User: The target is an EthD domain-containing protein from Leotiomycetes: MPALITLLYPAVEFDLDYYLNSHMKLVQEKWGKSGLRSWSVTKLDPSSGNIAQCSLVWDSVEAFQNAVTSEVGASVMADIANYTKGKPSTIVGEIVGTS
The starting binder is a nanobody: EVQLVESGGGLVQAGGSLRLSCAASGFDFEAAIMYWYRQAPGKEREWVAAISMLIPGRYADSVKGRFTISRDNSKNTVYLQMNSLKPEDTAVYYCNVKFVDSSGRYQDYWGQGTQVTVSS

Predicted structure:
Amino acid sequence: MPALITLLYPAVEFDLDYYLNSHMKLVQEKWGKSGLRSWSVTKLDPSSGNIAQCSLVWDSVEAFQNAVTSEVGASVMADIANYTKGKPSTIVGEIVGTS
Amino acid sequence: EVQLVESGGGLVQAGGSLRLSCAASGFDFEAAIMYWYRQAPGKEREWVAAISMLIPGRYADSVKGRFTISRDNSKNTVYLQMNSLKPEDTAVYYCNVKFVDSSGRYQDYWGQGTQVTVSS
Repeated sequence: MPALITLLYPAVEFDLDYYLNSHMKLVQEKWGKSGLRSWSVTKLDPSSGNIAQCSLVWDSVEAFQNAVTSEVGASVMADIANYTKGKPSTIVGEIVGTS
Repeated sequence: EVQLVESGGGLVQAGGSLRLSCAASGFDFEAAIMYWYRQAPGKEREWVAAISMLIPGRYADSVKGRFTISRDNSKNTVYLQMNSLKPEDTAVYYCNVKFVDSSGRYQDYWGQGTQVTVSS
């Protein structure tokens, strides 16, 4: 089952240019052939308590979990400090319907 | 210096519960991947559970629905709540951390382990 992974970044200082041009390029390079199907980044109204959302579509929840518990996953997590001091919330789900 | 100190092990009857703790220091706890492993007598060490900023909890099939991994970032501590314990869960339980340090080097450290014994 394809998985949707949602990362919500809190409404603190967030370097969107670094995120899109460096961090997400790293993510695509490292995981694009390892089960990551697509991603999108949404700028949010900070009134929700969050300023940015990343939506990731993976081949499966297991593919995502394998990727992020690897050595590459540790490198991706270490890069978070380069664009925010906030800690994302992660929501994991299976996609059970699309249009 | 990285330190991982497990506690909370002991002797428990089958069907009982235990909560293990791993107090951590010497690295950026929130950016690390924290693991529990276990090793039964005469067996190879096996992975039990993992937690990180990106993974709220991942479990080996043998423990799904019975064990829960969690963490408290304010105390730099990871926990393993073990419910519905079985004699097969008898093992030394190890805390393990994997992270990339400030110099960009991958690090992999282990605690000393804590004994869990489940009697029938």
Where do they meet?

Reply: Mainly along the target's helices and connecting loop from Q65 to I80, with L7 and T90 on strands and K87 and P88 in another loop. All three binder CDRs take part. Numbering is sequential along each chain, not an antibody scheme. Every structure and outcome here is a computational estimate, and none has been measured.

User: What's I55M, in CDR2, likely to do to binding?

Reply: Likely enhance it, so this mutant becomes the incumbent, the best design so far. Methionine touches the same target residues as isoleucine, Q65, V68 and T69, while binder L54 gains a backbone hydrogen bond to target T90. The flexible, unbranched chain may let the loop settle better.

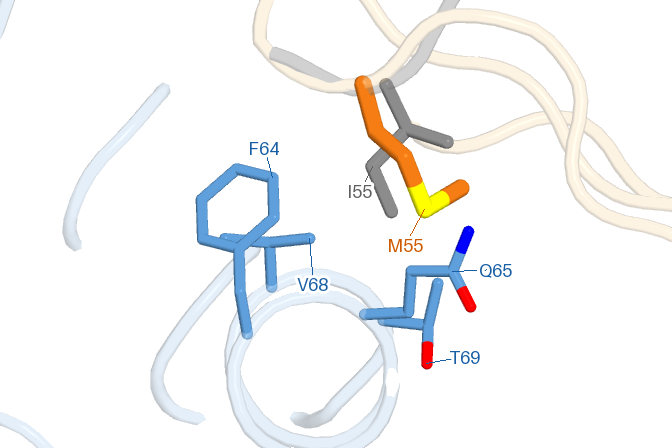
I55M beside target F64, Q65, V68 and T69, with the old side chain gray, the new one orange and the target's residues blue. Only one of the repeated predictions is pictured each time, with dashes for its possible hydrogen bonds; the text follows the consensus of the predictions, so the two can differ.

User: Does M53W, also in CDR2, reduce predicted affinity?

Reply: Yes, sharply, and the incumbent stays. M53 rests against target I80, K87 and P88, whereas the mutant has no reliable docking arrangement. The rigid indole is probably too bulky here.

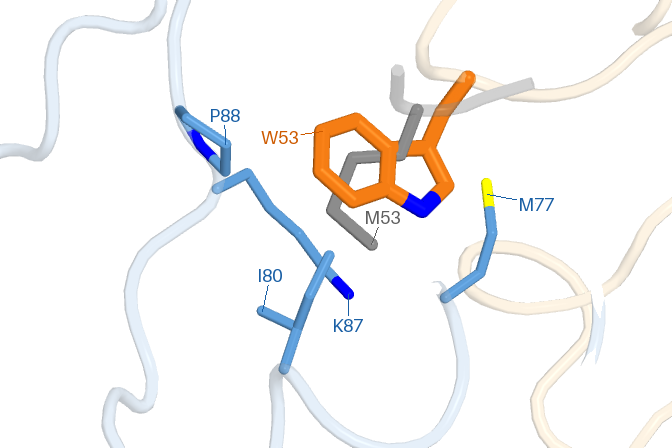
M53W with target M77, I80, K87 and P88.

User: Does M53I weaken the modelled interaction?

Reply: No, it tightens, and M53I is kept. Isoleucine retains target K87 and P88, trades I80 for M77, and hydrogen-bonds to T90 through its backbone. A compact, branched hydrophobe seems to suit this spot.

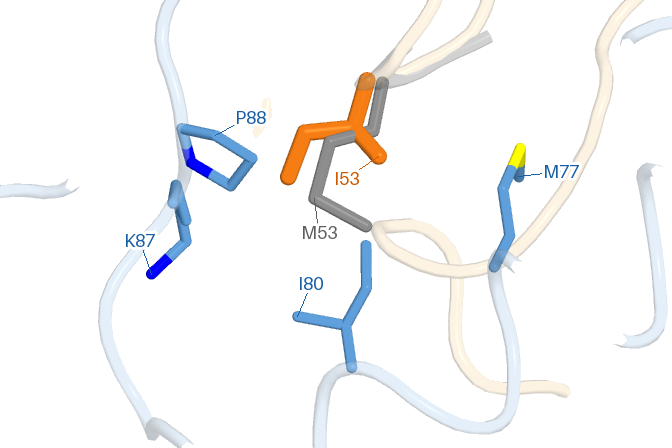
M53I with target M77, I80, K87 and P88.

User: What's the predicted binding outcome of S52A, next door?

Reply: A large reduction, so serine stays. S52 touches target M77, but alanine makes no lasting contact. Binder I53 also loses M77, and binder E30 loses its packing and salt bridge with target K87. Why so small a change spreads so far is unclear.

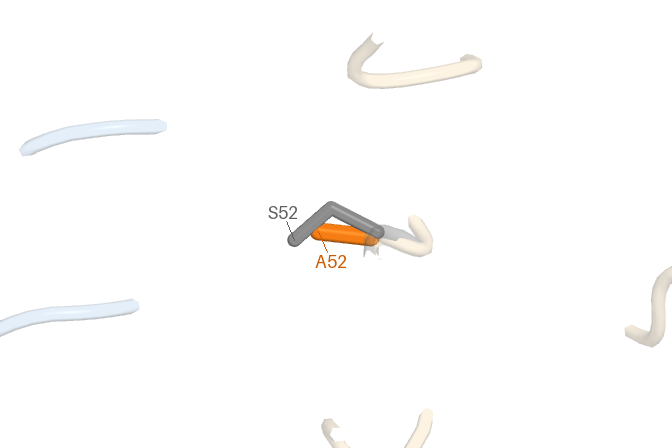
S52A, with the old binder laid onto the new pose and no target residue near enough to draw.

User: How does I33F+Y106N look for binding?

Reply: Poor; predicted binding deteriorates badly, and the pair is dropped. I33 in CDR1 sits against target T69, A74 and M77, and Y106 in CDR3 against E71 and A74. The mutant's placement is uncertain. Phenylalanine may crowd the site and asparagine may cover too little, but their effects can't be separated.

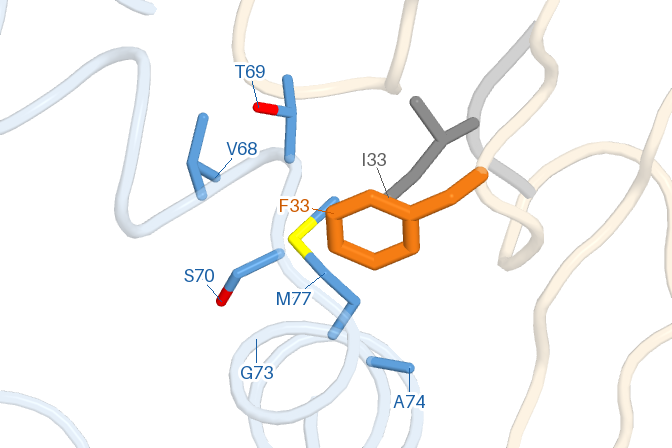
I33F with target V68, T69, S70, G73, A74 and M77.

User: What's A31L+R58K likely to do to binding?

Reply: Likely enhance it, and both carry forward. In CDR1, A31 only grazes target M77, while leucine reaches I80 and K87. In CDR2, lysine keeps arginine's packing on target Q65 and hydrogen bond to N66, but loses the bonds to T69 and the Q65 backbone. Nearby, binder G57 gains a backbone bond to Q65 and L54 picks up V68, while L54 and P56 let go of T90. The added hydrophobic contact may help, though this mutant alone can't assign credit.

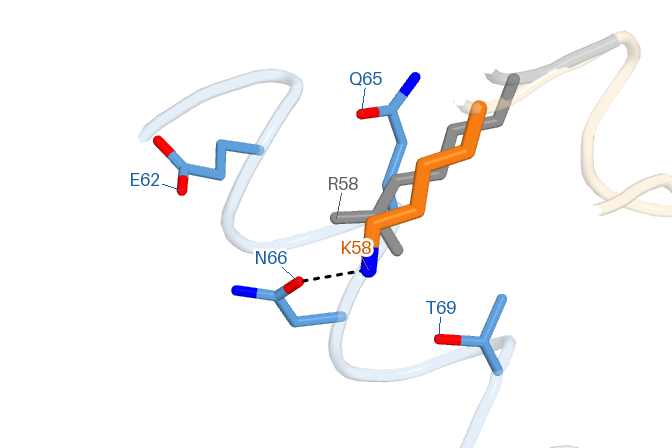
R58K with target E62, Q65, N66 and T69.

User: Does L54G, in CDR2, reduce predicted affinity?

Reply: Yes, greatly, so leucine stays. It lies against target L7, V68 and M77, while glycine merely brushes T90. Binder I53 loses P88 and its T90 bond, and S52 loses M77. New contacts from binder A50 and M55 don't compensate, which suggests leucine is a hydrophobic anchor.

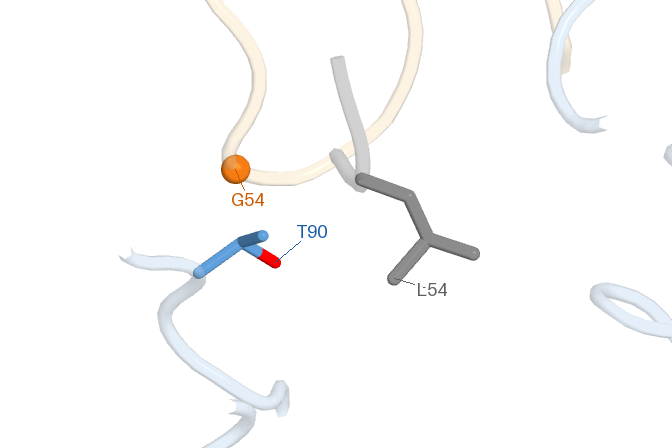
L54G near target T90, with the old binder laid onto the new pose.

User: Does I33K+I53L weaken the modelled interaction?

Reply: Yes, severely, and neither is kept. With no dependable pose, I33's contacts with target T69, A74 and M77 are in doubt, as are I53's with K87, P88 and T90. Lysine puts a charge against a largely nonpolar patch, a plausible cause, but leucine's different branching could also matter.

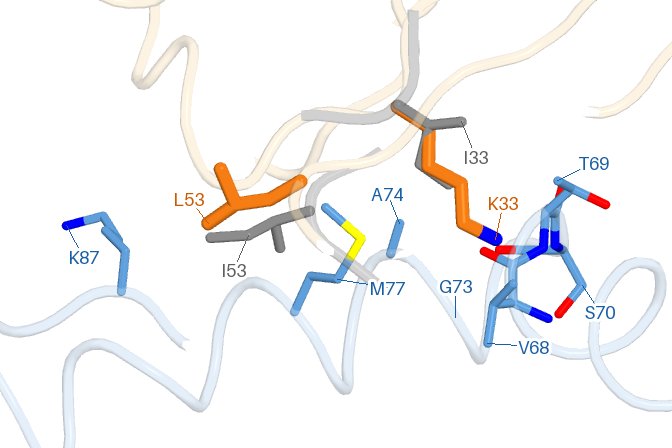
I33K+I53L laid onto the earlier pose, with target V68, T69, S70, G73, A74, M77 and K87.

User: What's the predicted binding outcome of R105V, in CDR3?

Reply: No meaningful shift, so the incumbent stands. Neither side chain consistently touches the target, which probably explains why losing the charge matters so little.

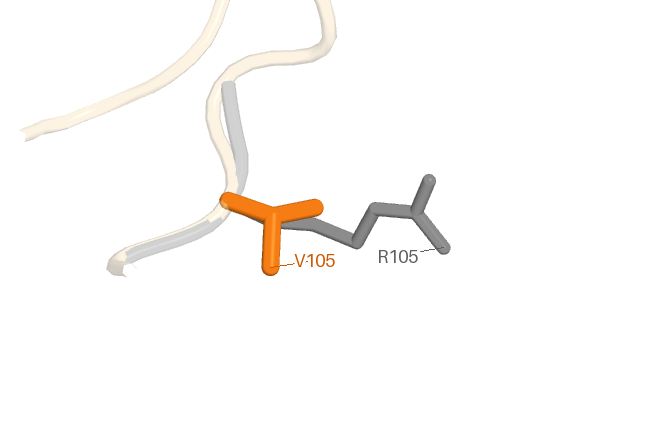
R105V, with no target residue near enough to draw.

User: How does L31R+K58D look for binding?

Reply: Poor; predicted binding falls steeply, and both are discarded. Arginine touches target A81 in place of leucine's I80 and K87. Aspartate still contacts Q65, now with a hydrogen bond, but loses N66. Binder E30 leaves K87, the T90 bond passes from binder I53 to L54, and L54 swaps V68 for I80. Repulsion between arginine and target K87 may contribute, but either mutation could be responsible.

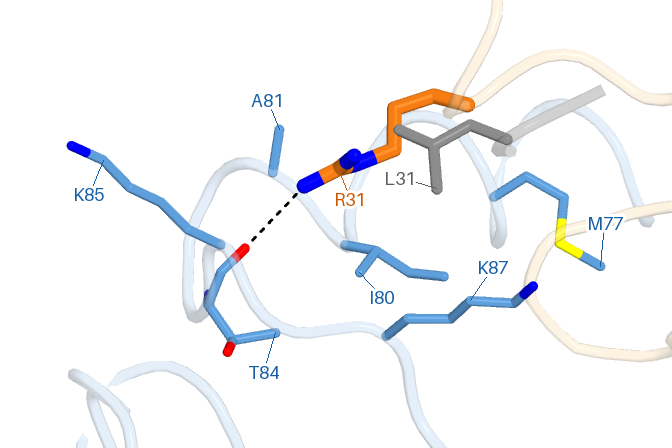
L31R with target M77, I80, A81, T84, K85 and K87.

User: What's Y106H likely to do to binding?

Reply: Likely diminish it, so tyrosine stays. Histidine keeps target E71 and adds a hydrogen bond to S75, but loses A74. Covering the helix with a larger ring appears to be worth more than that bond.

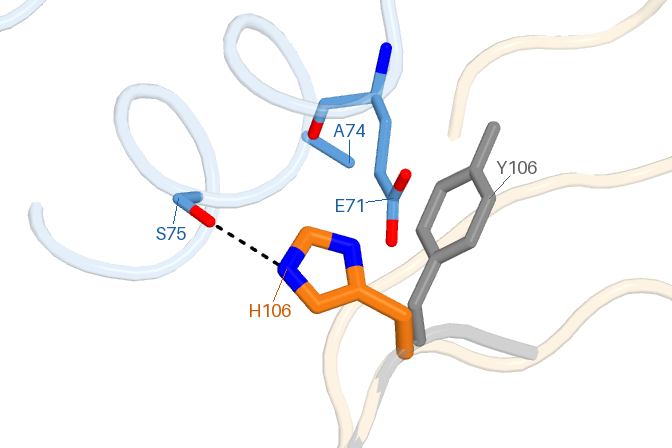
Y106H with target E71, A74 and S75.

User: Does L54N reduce predicted affinity?

Reply: Yes, heavily, and it is rejected. The model can't place this mutant with confidence. Asparagine is close to leucine in size but polar, so target L7, V68 and M77 seem to need a nonpolar partner as well as a filled space.

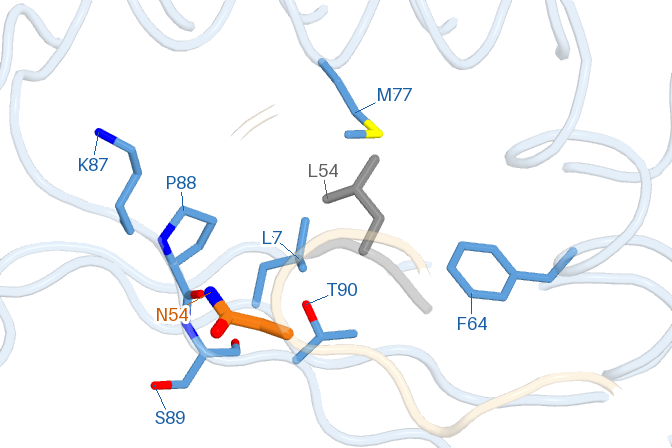
L54N laid onto the earlier pose, with target L7, F64, M77, K87, P88, S89 and T90.

User: Does S52A, on the present incumbent, weaken the modelled interaction?

Reply: No, this time it tightens, and S52A is kept. Alanine holds serine's contact with target M77, although binder Y35 loses its hydrogen bond to the target's T69 backbone. The only difference from the earlier attempt is A31L+R58K, which may steady the pose enough for a methyl group to sit well against methionine. The contacts alone don't explain the reversal.

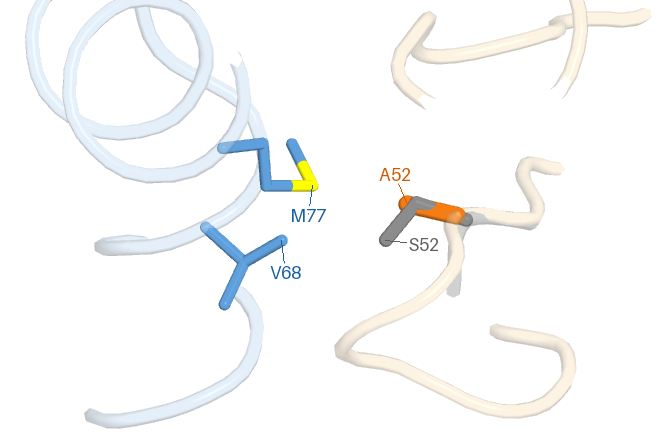
S52A with target V68 and M77.

User: What's the predicted binding outcome of Y106W?

Reply: No meaningful shift, so tyrosine remains. Tryptophan covers target E71 and A74 as before and adds S70. Either large ring seems sufficient.

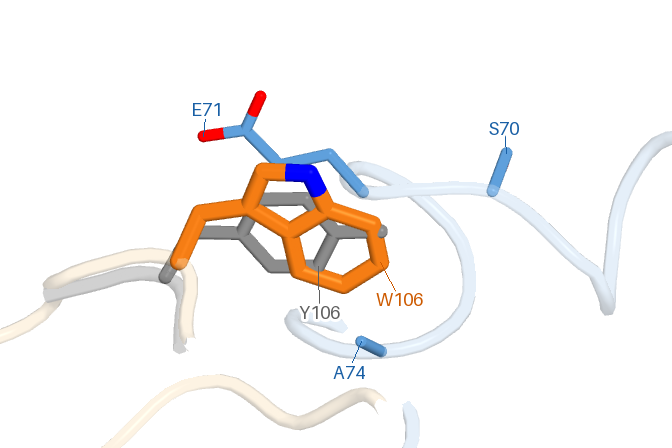
Y106W with target S70, E71 and A74.

User: How does L31E+K58Q look for binding?

Reply: Poor; predicted binding is far weaker, and the incumbent holds. L31 touches target I80, and K58 engages Q65 and N66, but the mutant finds no trustworthy pose. As with L31R+K58D, it puts a charge at 31 and removes the positive one at 58, so the cause remains ambiguous.

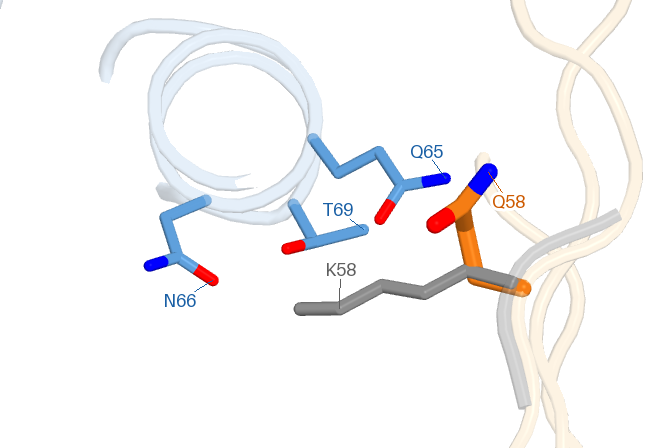
K58Q laid onto the earlier pose, with target Q65, N66 and T69.

User: What's K58R likely to do to binding?

Reply: Likely nothing, so lysine stays. Arginine keeps the bond to target N66 and adds others to Q65 and T69, without apparent benefit. This suggests that A31L supplied the earlier gain from A31L+R58K, although position 52 has changed since.

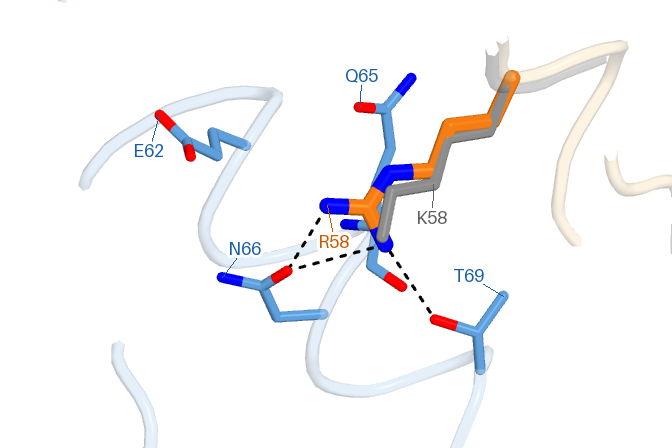
K58R with target E62, Q65, N66 and T69.

User: Does A52R reduce predicted affinity?

Reply: Yes, drastically, so alanine stays. The binder adopts a different pose, with arginine against target E62 and Q65 and hydrogen-bonded to N66. The space beside M77 probably can't take a long, charged side chain.

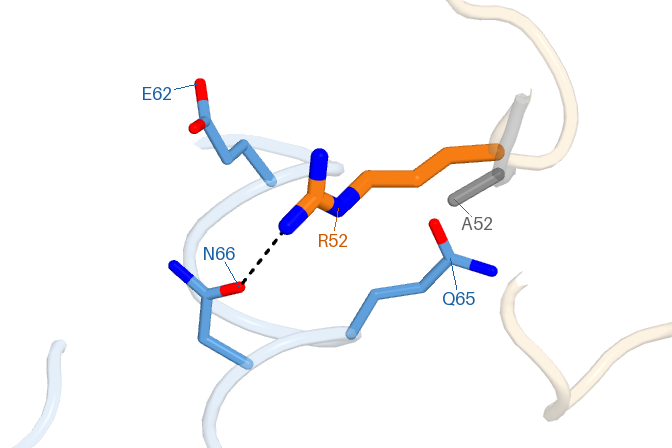
A52R with target E62, Q65 and N66, the old binder laid onto the new pose.

User: Which design comes out best?

Reply: A31L+S52A+M53I+I55M+R58K, which has a confidently modelled interface and is predicted to bind far better than the start: EVQLVESGGGLVQAGGSLRLSCAASGFDFELAIMYWYRQAPGKEREWVAAIAILMPGKYADSVKGRFTISRDNSKNTVYLQMNSLKPEDTAVYYCNVKFVDSSGRYQDYWGQGTQVTVSS

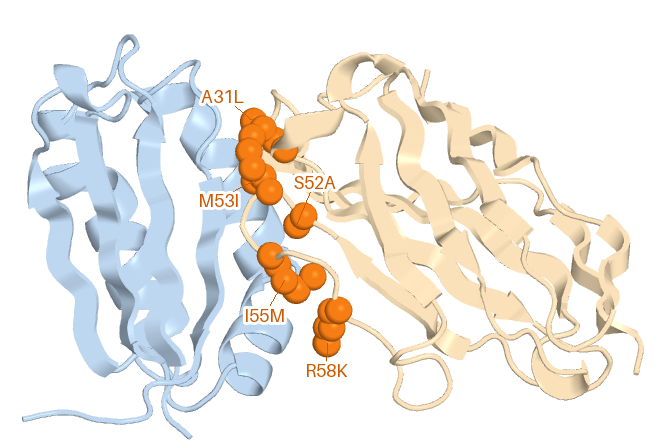
The final complex, with the target pale blue, the binder pale orange and the changed side chains as orange spheres.

User: What does this target want from a binder?

Reply: The predictions favor a closely fitted hydrophobic surface around target M77. In CDR2, that means leucine at 54 against target L7, V68 and M77, isoleucine at 53 with its backbone bonded to T90, and methionine at 55 over Q65, V68 and T69. Position 52 should be small, with alanine preferred only alongside L31 and K58.

Around that core, they favor binder L31 against target I80, tyrosine or tryptophan at 106 over E71 and A74, and lysine or arginine at 58 by Q65 and N66. Binder I33 is worth keeping, though it changes only in paired mutants, while 105 tolerates valine.

They disfavor arginine at 52, tryptophan at 53, glycine or asparagine at 54 and histidine at 106. Less certainly, they argue against charges at 31 or 33, phenylalanine at 33 and losing the positive charge at 58. Extra hydrogen bonds at 58 or 106 bring no predicted gain.